The binder, an antibody Fv, covered a patch of helix, strand and loop on a bacterial glycosyltransferase family 2 protein, where charged side chains mixed with a few hydrophobic ones.

Target: MKENTLVSIIVPVYNAERFLSRCIESILYQTYTNFELLLVDDGSTDESGRICDEYSLKDARIKVYHKPNGGVSSARNYGLLKIGGGI

Starting Fv: VH: QVQLVESGGGVVQPGRSLRLSCAASGFTFSDDLMHWVRQAPGKGLEWVALITSSGYLKYYSDSVKGRFTISRDNSKNTLYLQLKSLRPDDTAVYYCVGSDPRGYRHALTHWGQGTLVTVSS VL: DIQMTQSPSSLSASIGDRVTITCRASRHVGNALNWYQHKPGRAPKLLIYEASKLEAGVPSRFSGSGSGTDFTFTISSLQPEDFATYYCQQLWNGKLAFGGGTKVDIK

The predicted pose of the binder on its target:
């Protein structure tokens, strides 16, 4: 595996408006920087979806997918279908 | 069939204003991030502004910030750009552009044919 | 702001040649780098998204590679319709940026 291999990180999101920003930023400021971050909004009804969209406009490594609510396994599987990394 | 049609371009004097419109069809306009991109004669592509699908967030290039205003009317499938305090270096073809909302928000997937704005005395 | 360095700014090539264009971002963008073709009198056209994925209807002679900061765009065998200007593009902090463009001319 190359040292500069793209890493795909999948984060399921559901009604997490209170802590989502801290979660995203903790990932953004990791020492390994060659990654994509897939935020899978599982049909949130709070501000979570809007927060995801805002971050995607701040950092190109962030990709946002919105889907109807189906639970964490559904959201994780959805993200796996969208990955573009070498892992 | 996706279609974006710009209008409102023309020849204007420096300091004047124009309003560009972009009529969208063939896709769910209200789902897309929308952009304006311009190209001055003999120059490369320059991003001008973007607006999110809801219209809540708007971003501008430094060259137009404070002078241009992007807006949208989702009920009419129409994107707008209000150009104020125009300068000769705003002369360009202005493209209406849509982004795929389903994970490629950074890719500019739908382009109009452009409308020419010429700012000269 | 992120600076995009696209090279070369222009090149001359013959039909059948392999053409390579590079783009360097001043910060890591993962695979979030796209390539466009622009012909005079026409709208720009998306060719490659997410660094390496071919947009629907784009011929397979076009390809892209790279991640992080260094990206390559290749035309494996140049065709008459490929003489155009090519741009890379990315986004940072709500602002999109294009590379300076690479004009591909007939030799």

All structures, gains, losses and ties here were computed, not measured. Numbering runs sequentially along each chain. Residues marked heavy or light are the binder's, and all others are the target's. Each mutant was compared with the reference, the best design up to then, initially the starting Fv.

## Mutant 1

The edits were heavy Leu33→Glu/light Leu91→Asn. Heavy Leu33 grazed Leu57, and light Leu91 packed against it. With the reference as the baseline, the pair sharply lowered predicted affinity. No reliable pose emerged. Polar groups may have made poor neighbours for Leu57, though neither edit could be blamed alone.

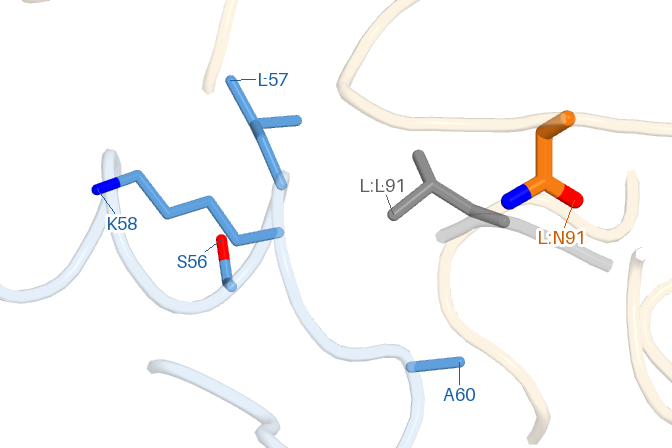
Light Leu91→Asn near Ser56, Leu57, Lys58 and Ala60, with the old side chain gray, the new one orange and the target blue. Only one of the repeated predictions is pictured each time, with dashes for its possible hydrogen bonds; the text counts only contacts that most of the models share.

## Mutant 2

Light Gly30→Glu replaced a CDR-L1 glycine that brushed Leu6, Asn34, Phe35 and Arg61. If this edit were made, binding would probably be badly compromised. The complex could not be modelled confidently. Glutamate offered a charge partner for Arg61, but perhaps there was no room for it.

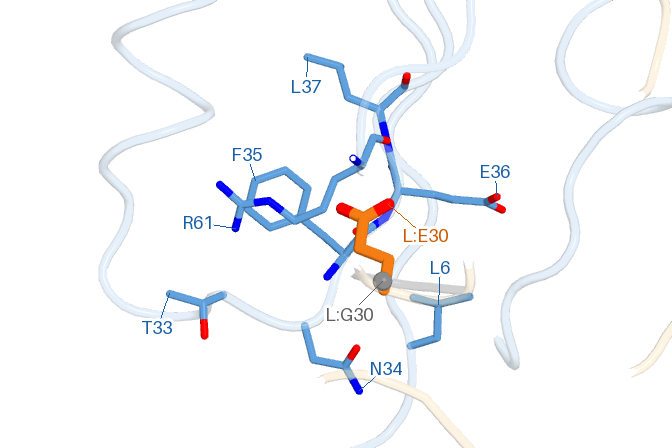
Light Gly30→Glu overlaid on the reference pose, near Leu6, Asn34, Phe35 and Arg61.

## Mutant 3

Light Gly94→Val changed a CDR-L3 residue whose backbone hydrogen-bonded to that of Leu57. It seemed to diminish predicted affinity greatly, leaving no dependable pose. Branched valine restricts the backbone and may have prevented the shape that bond required.

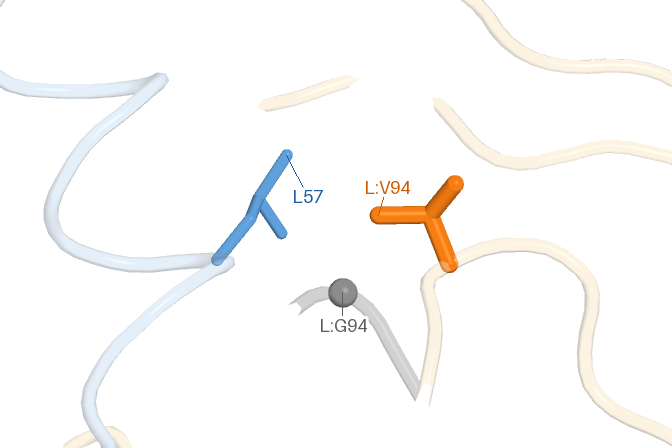
Light Gly94→Val beside Leu57.

## Mutant 4

In heavy Pro101→Leu/light Gly30→Asp, the proline had only skimmed Val64, and the glycine lay by Leu6, Asn34, Phe35 and Arg61. Predicted affinity fell far below baseline, and the pose was uncertain. An acid at light 30 echoed mutant 2, but losing proline could also have loosened CDR-H3.

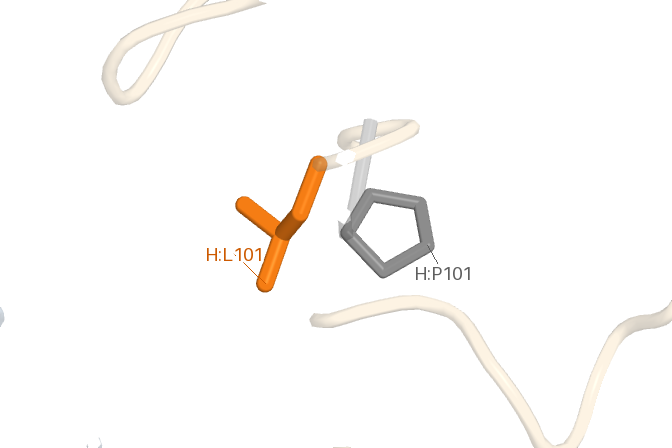
Heavy Pro101→Leu overlaid on the reference pose, with no target residue close enough to draw.

## Mutant 5

Next came light Asn31→Gln/light Gly94→Val. The asparagine rested on Leu6 and hydrogen-bonded to Lys63, while the glycine held the Leu57 backbone. Binding would be expected to suffer severely with this pair. No trustworthy pose was found. Since the valine alone had done as much, little could be learned about the glutamine.

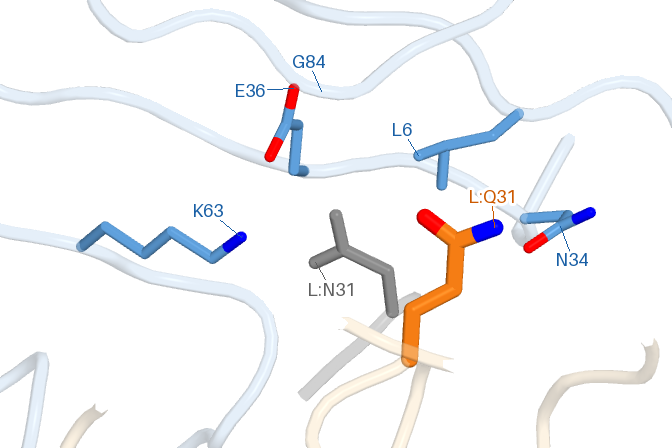
Light Asn31→Gln overlaid on the reference pose, near Leu6, Asn34, Glu36 and Lys63.

## Mutant 6

Light Gly30→Asp/light Leu91→Met altered the glycine near Phe35 and Arg61 and the leucine against Leu57. The pair appeared to cut modelled affinity drastically, with the binder's placement unresolved. Crowding at light 30 was again plausible, although the methionine could have contributed.

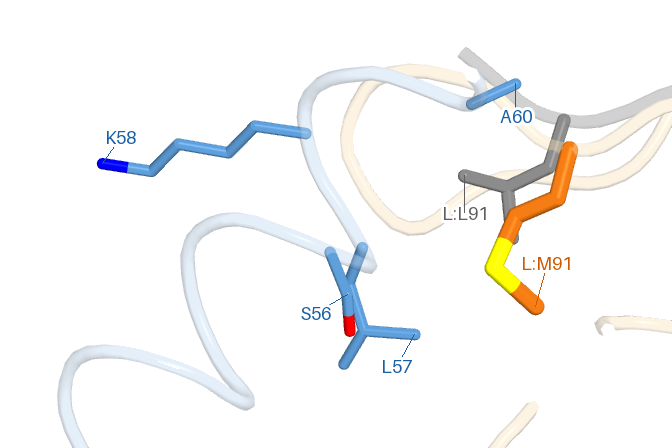
Light Leu91→Met overlaid on the reference pose, near Ser56, Leu57, Lys58 and Ala60.

## Mutant 7

Light Leu91→Phe put a ring where leucine had packed on Leu57. Against the reference, it lowered predicted affinity. There was no firm pose to inspect, but the result suggested that shape mattered here as well as hydrophobicity.

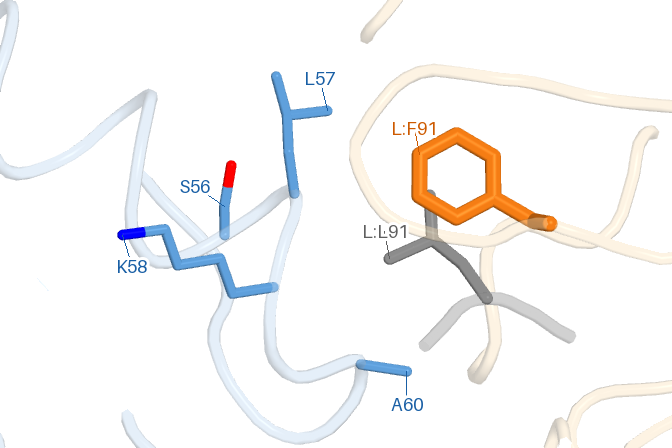
Light Leu91→Phe near Ser56, Leu57, Lys58 and Ala60.

## Mutant 8

The edits were heavy Tyr56→Arg/heavy His106→Ser. The tyrosine had scarcely reached Arg50 and Glu54. The histidine packed on Ser56 and Ala60 and hydrogen-bonded to the backbones of Ser56 and Ile62. With both edits, binding would probably be improved, and this mutant became the reference.

Heavy Arg56 formed a salt bridge with Glu54 and lay against Arg50 despite their like charges. Heavy Ser106 made no lasting contact. Elsewhere, light His28 lost its hydrogen bond to Thr33, and light Glu50 came near the similarly charged Glu36. The salt bridge may have outweighed these costs, but the two edits were not separated.

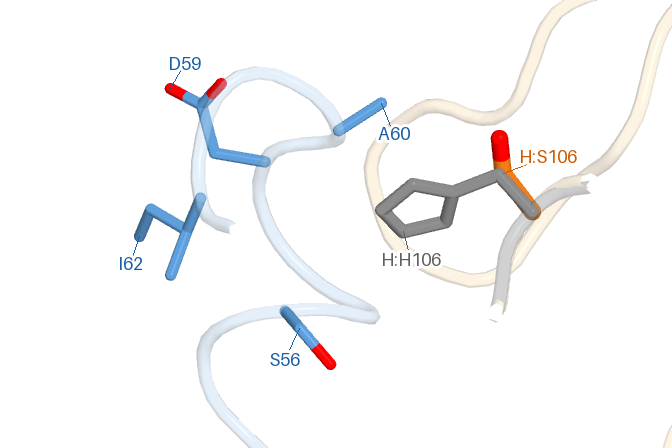
Heavy His106→Ser near Ser56, Asp59, Ala60 and Ile62.

## Mutant 9

Light Trp92→Asn replaced a large ring that leaned on Asp59. It seemed to enhance predicted affinity and was carried into the reference. The asparagine packed on Ala60 and hydrogen-bonded to its backbone, and light Val29 also gained contact with Ala60. A small amide probably fitted this target loop more closely than tryptophan had.

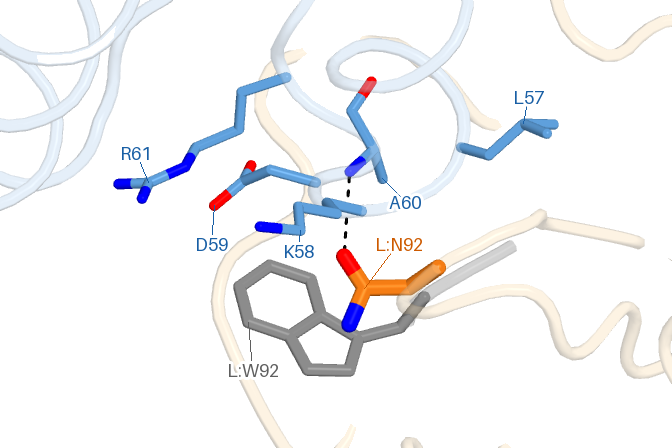
Light Trp92→Asn beside the stretch from Leu57 to Arg61.

## Mutant 10

Light Leu91→Met was now tried alone, at a point when the leucine made only glancing contact with Leu57 and Ala60. Relative to the reference, it reduced computed affinity. Methionine packed on Leu57 and light His28 settled against Asn34, so the contacts did not explain the drop. Together with the phenylalanine result, it suggested a preference for leucine's shape.

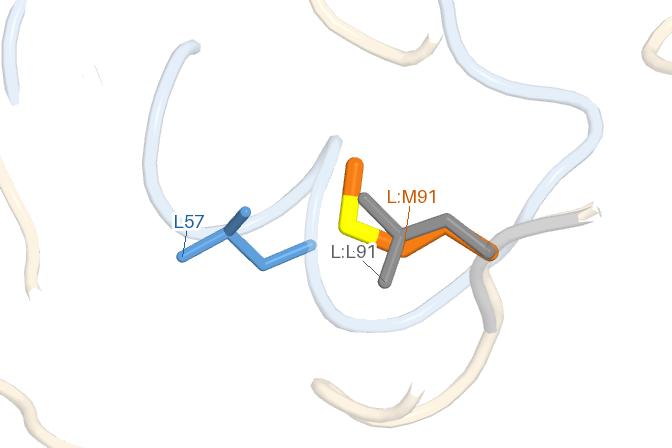
Light Leu91→Met beside Leu57.

## Mutant 11

Heavy Gly103→Lys/heavy Tyr104→Asn changed CDR-H3 residues that lightly touched Tyr65 and Lys63, respectively. Binding would probably be about the same with these edits, and the reference stayed. The lysine still only brushed Tyr65, the asparagine found no steady partner, and heavy Arg105 gained packing on Asp53. Either both positions mattered little or their effects cancelled.

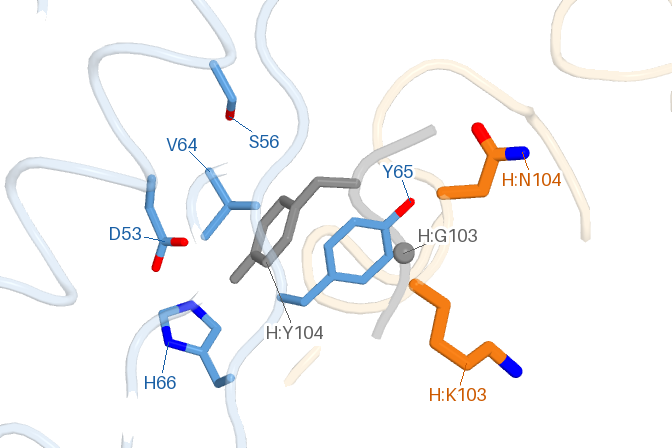
Heavy Gly103→Lys/heavy Tyr104→Asn near Asp53, Ser56, Val64, Tyr65 and His66.

## Mutant 12

Heavy Arg56→Phe removed the arginine that packed on Arg50 and Glu54 and formed a salt bridge with the latter. It appeared to weaken predicted affinity greatly, and no credible pose remained. Phenylalanine, like the original tyrosine, could not pair with the acid, which supported a role for the salt bridge in mutant 8.

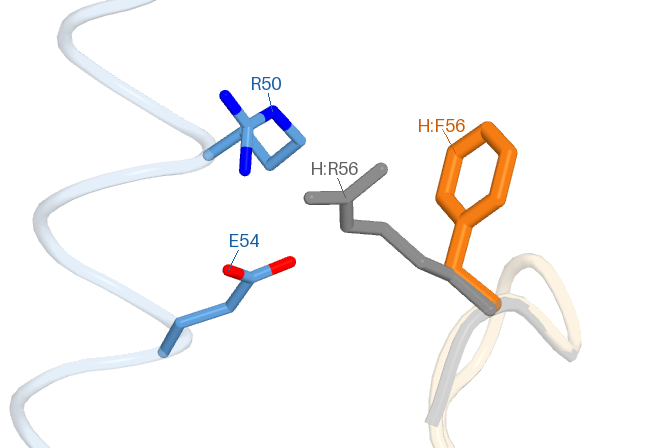
Heavy Arg56→Phe overlaid on the reference pose, near Arg50 and Glu54.

## Mutant 13

Heavy Leu57→Phe enlarged a CDR-H2 side chain lying against Glu54. It brought predicted affinity below baseline. The ring kept that contact, but heavy Arg56 stopped packing on Arg50, so the extra bulk may have disturbed its neighbour.

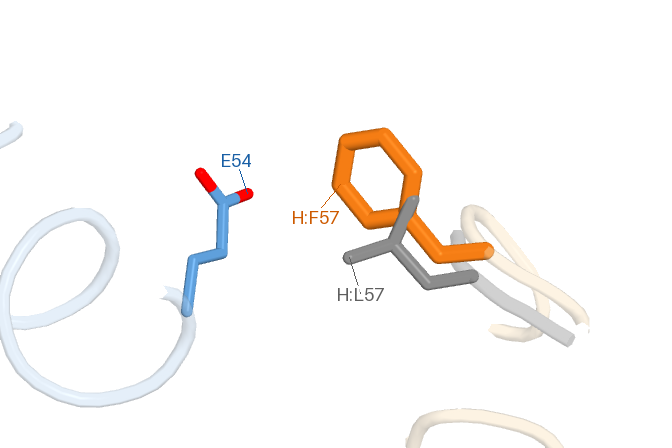
Heavy Leu57→Phe beside Glu54.

## Mutant 14

Heavy Gly55→Ser changed a CDR-H2 residue with no persistent target contact. If it were made, binding would probably be strengthened, so it joined the reference. Serine made no steady contact either, leaving the gain unexplained. It might have stiffened the loop carrying heavy Arg56.

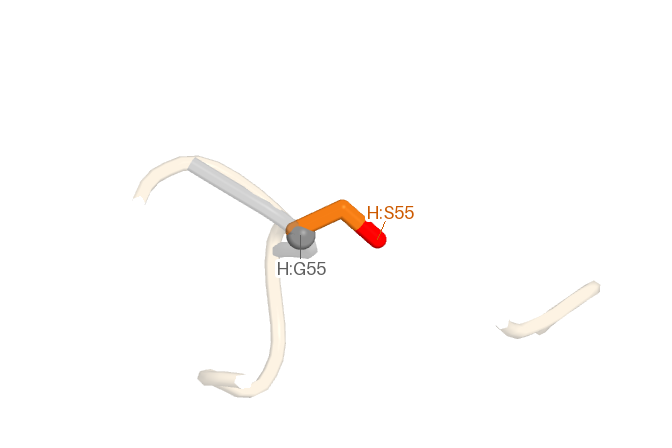
Heavy Gly55→Ser, with no target residue close enough to draw.

## Mutant 15

In heavy Leu33→Gly/light Lys53→Arg, the leucine had by then packed on Leu57, while the lysine hydrogen-bonded to the Lys82 backbone and rested on Gly85. The pair seemed to diminish modelled affinity heavily. The glycine lost contact with the target, and the arginine bonded to the Ile83 backbone instead. Uncovering Leu57 was a plausible cause, though neither edit was tested alone.

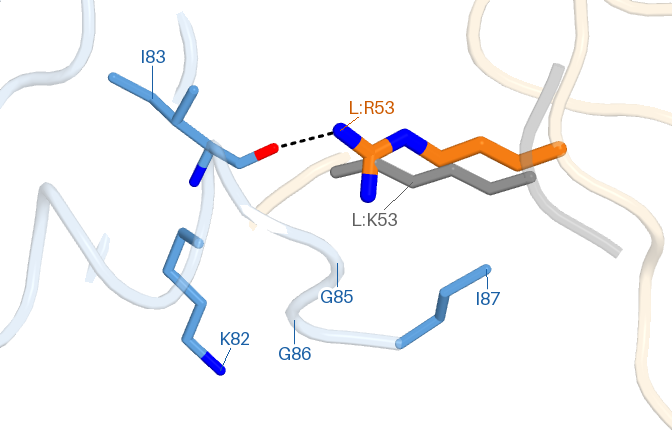
Light Lys53→Arg near Lys82, Ile83, Gly85, Gly86 and Ile87.

## What the target wanted

The best design was mutant 14, carrying heavy Gly55→Ser/heavy Tyr56→Arg/heavy His106→Ser/light Trp92→Asn. It was predicted to bind far better than the start, with moderate confidence in its interface.

Final Fv: VH: QVQLVESGGGVVQPGRSLRLSCAASGFTFSDDLMHWVRQAPGKGLEWVALITSSSRLKYYSDSVKGRFTISRDNSKNTLYLQLKSLRPDDTAVYYCVGSDPRGYRSALTHWGQGTLVTVSS VL: DIQMTQSPSSLSASIGDRVTITCRASRHVGNALNWYQHKPGRAPKLLIYEASKLEAGVPSRFSGSGSGTDFTFTISSLQPEDFATYYCQQLNNGKLAFGGGTKVDIK

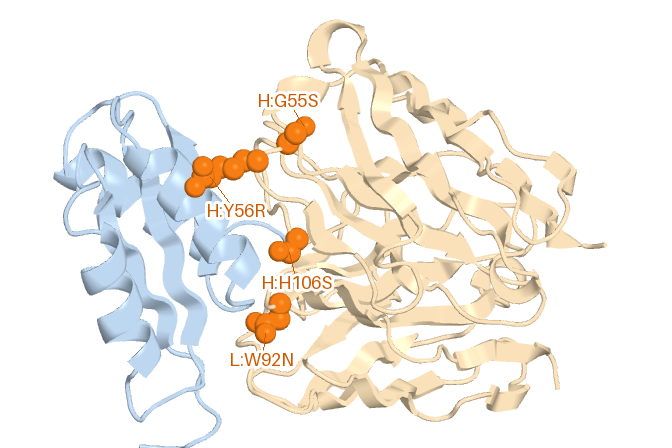
The final complex, with the target pale blue, the binder pale orange and the changed side chains as orange spheres.

The predictions favored positive charge facing the acidic helix, with heavy Arg56 on Glu54 and heavy Arg105 on Asp53. They also favored a small amide at light 92 for the Ala60 backbone and serine at heavy 55. Around Leu57, the best design kept leucines at heavy 33 and light 91 and backbone hydrogen bonds from light Asn93 and light Gly94. Light Asn31 and light Glu50 held Lys63, and light Ser67 and light Gly68 held Asn34, though none of these four was changed alone.

The predictions argued against acids at light 30, valine at light 94, phenylalanine or methionine at light 91, and phenylalanine at heavy 56 or 57. Stripping the hydrophobic side chain from heavy 33 also looked risky, although that evidence came only from paired edits.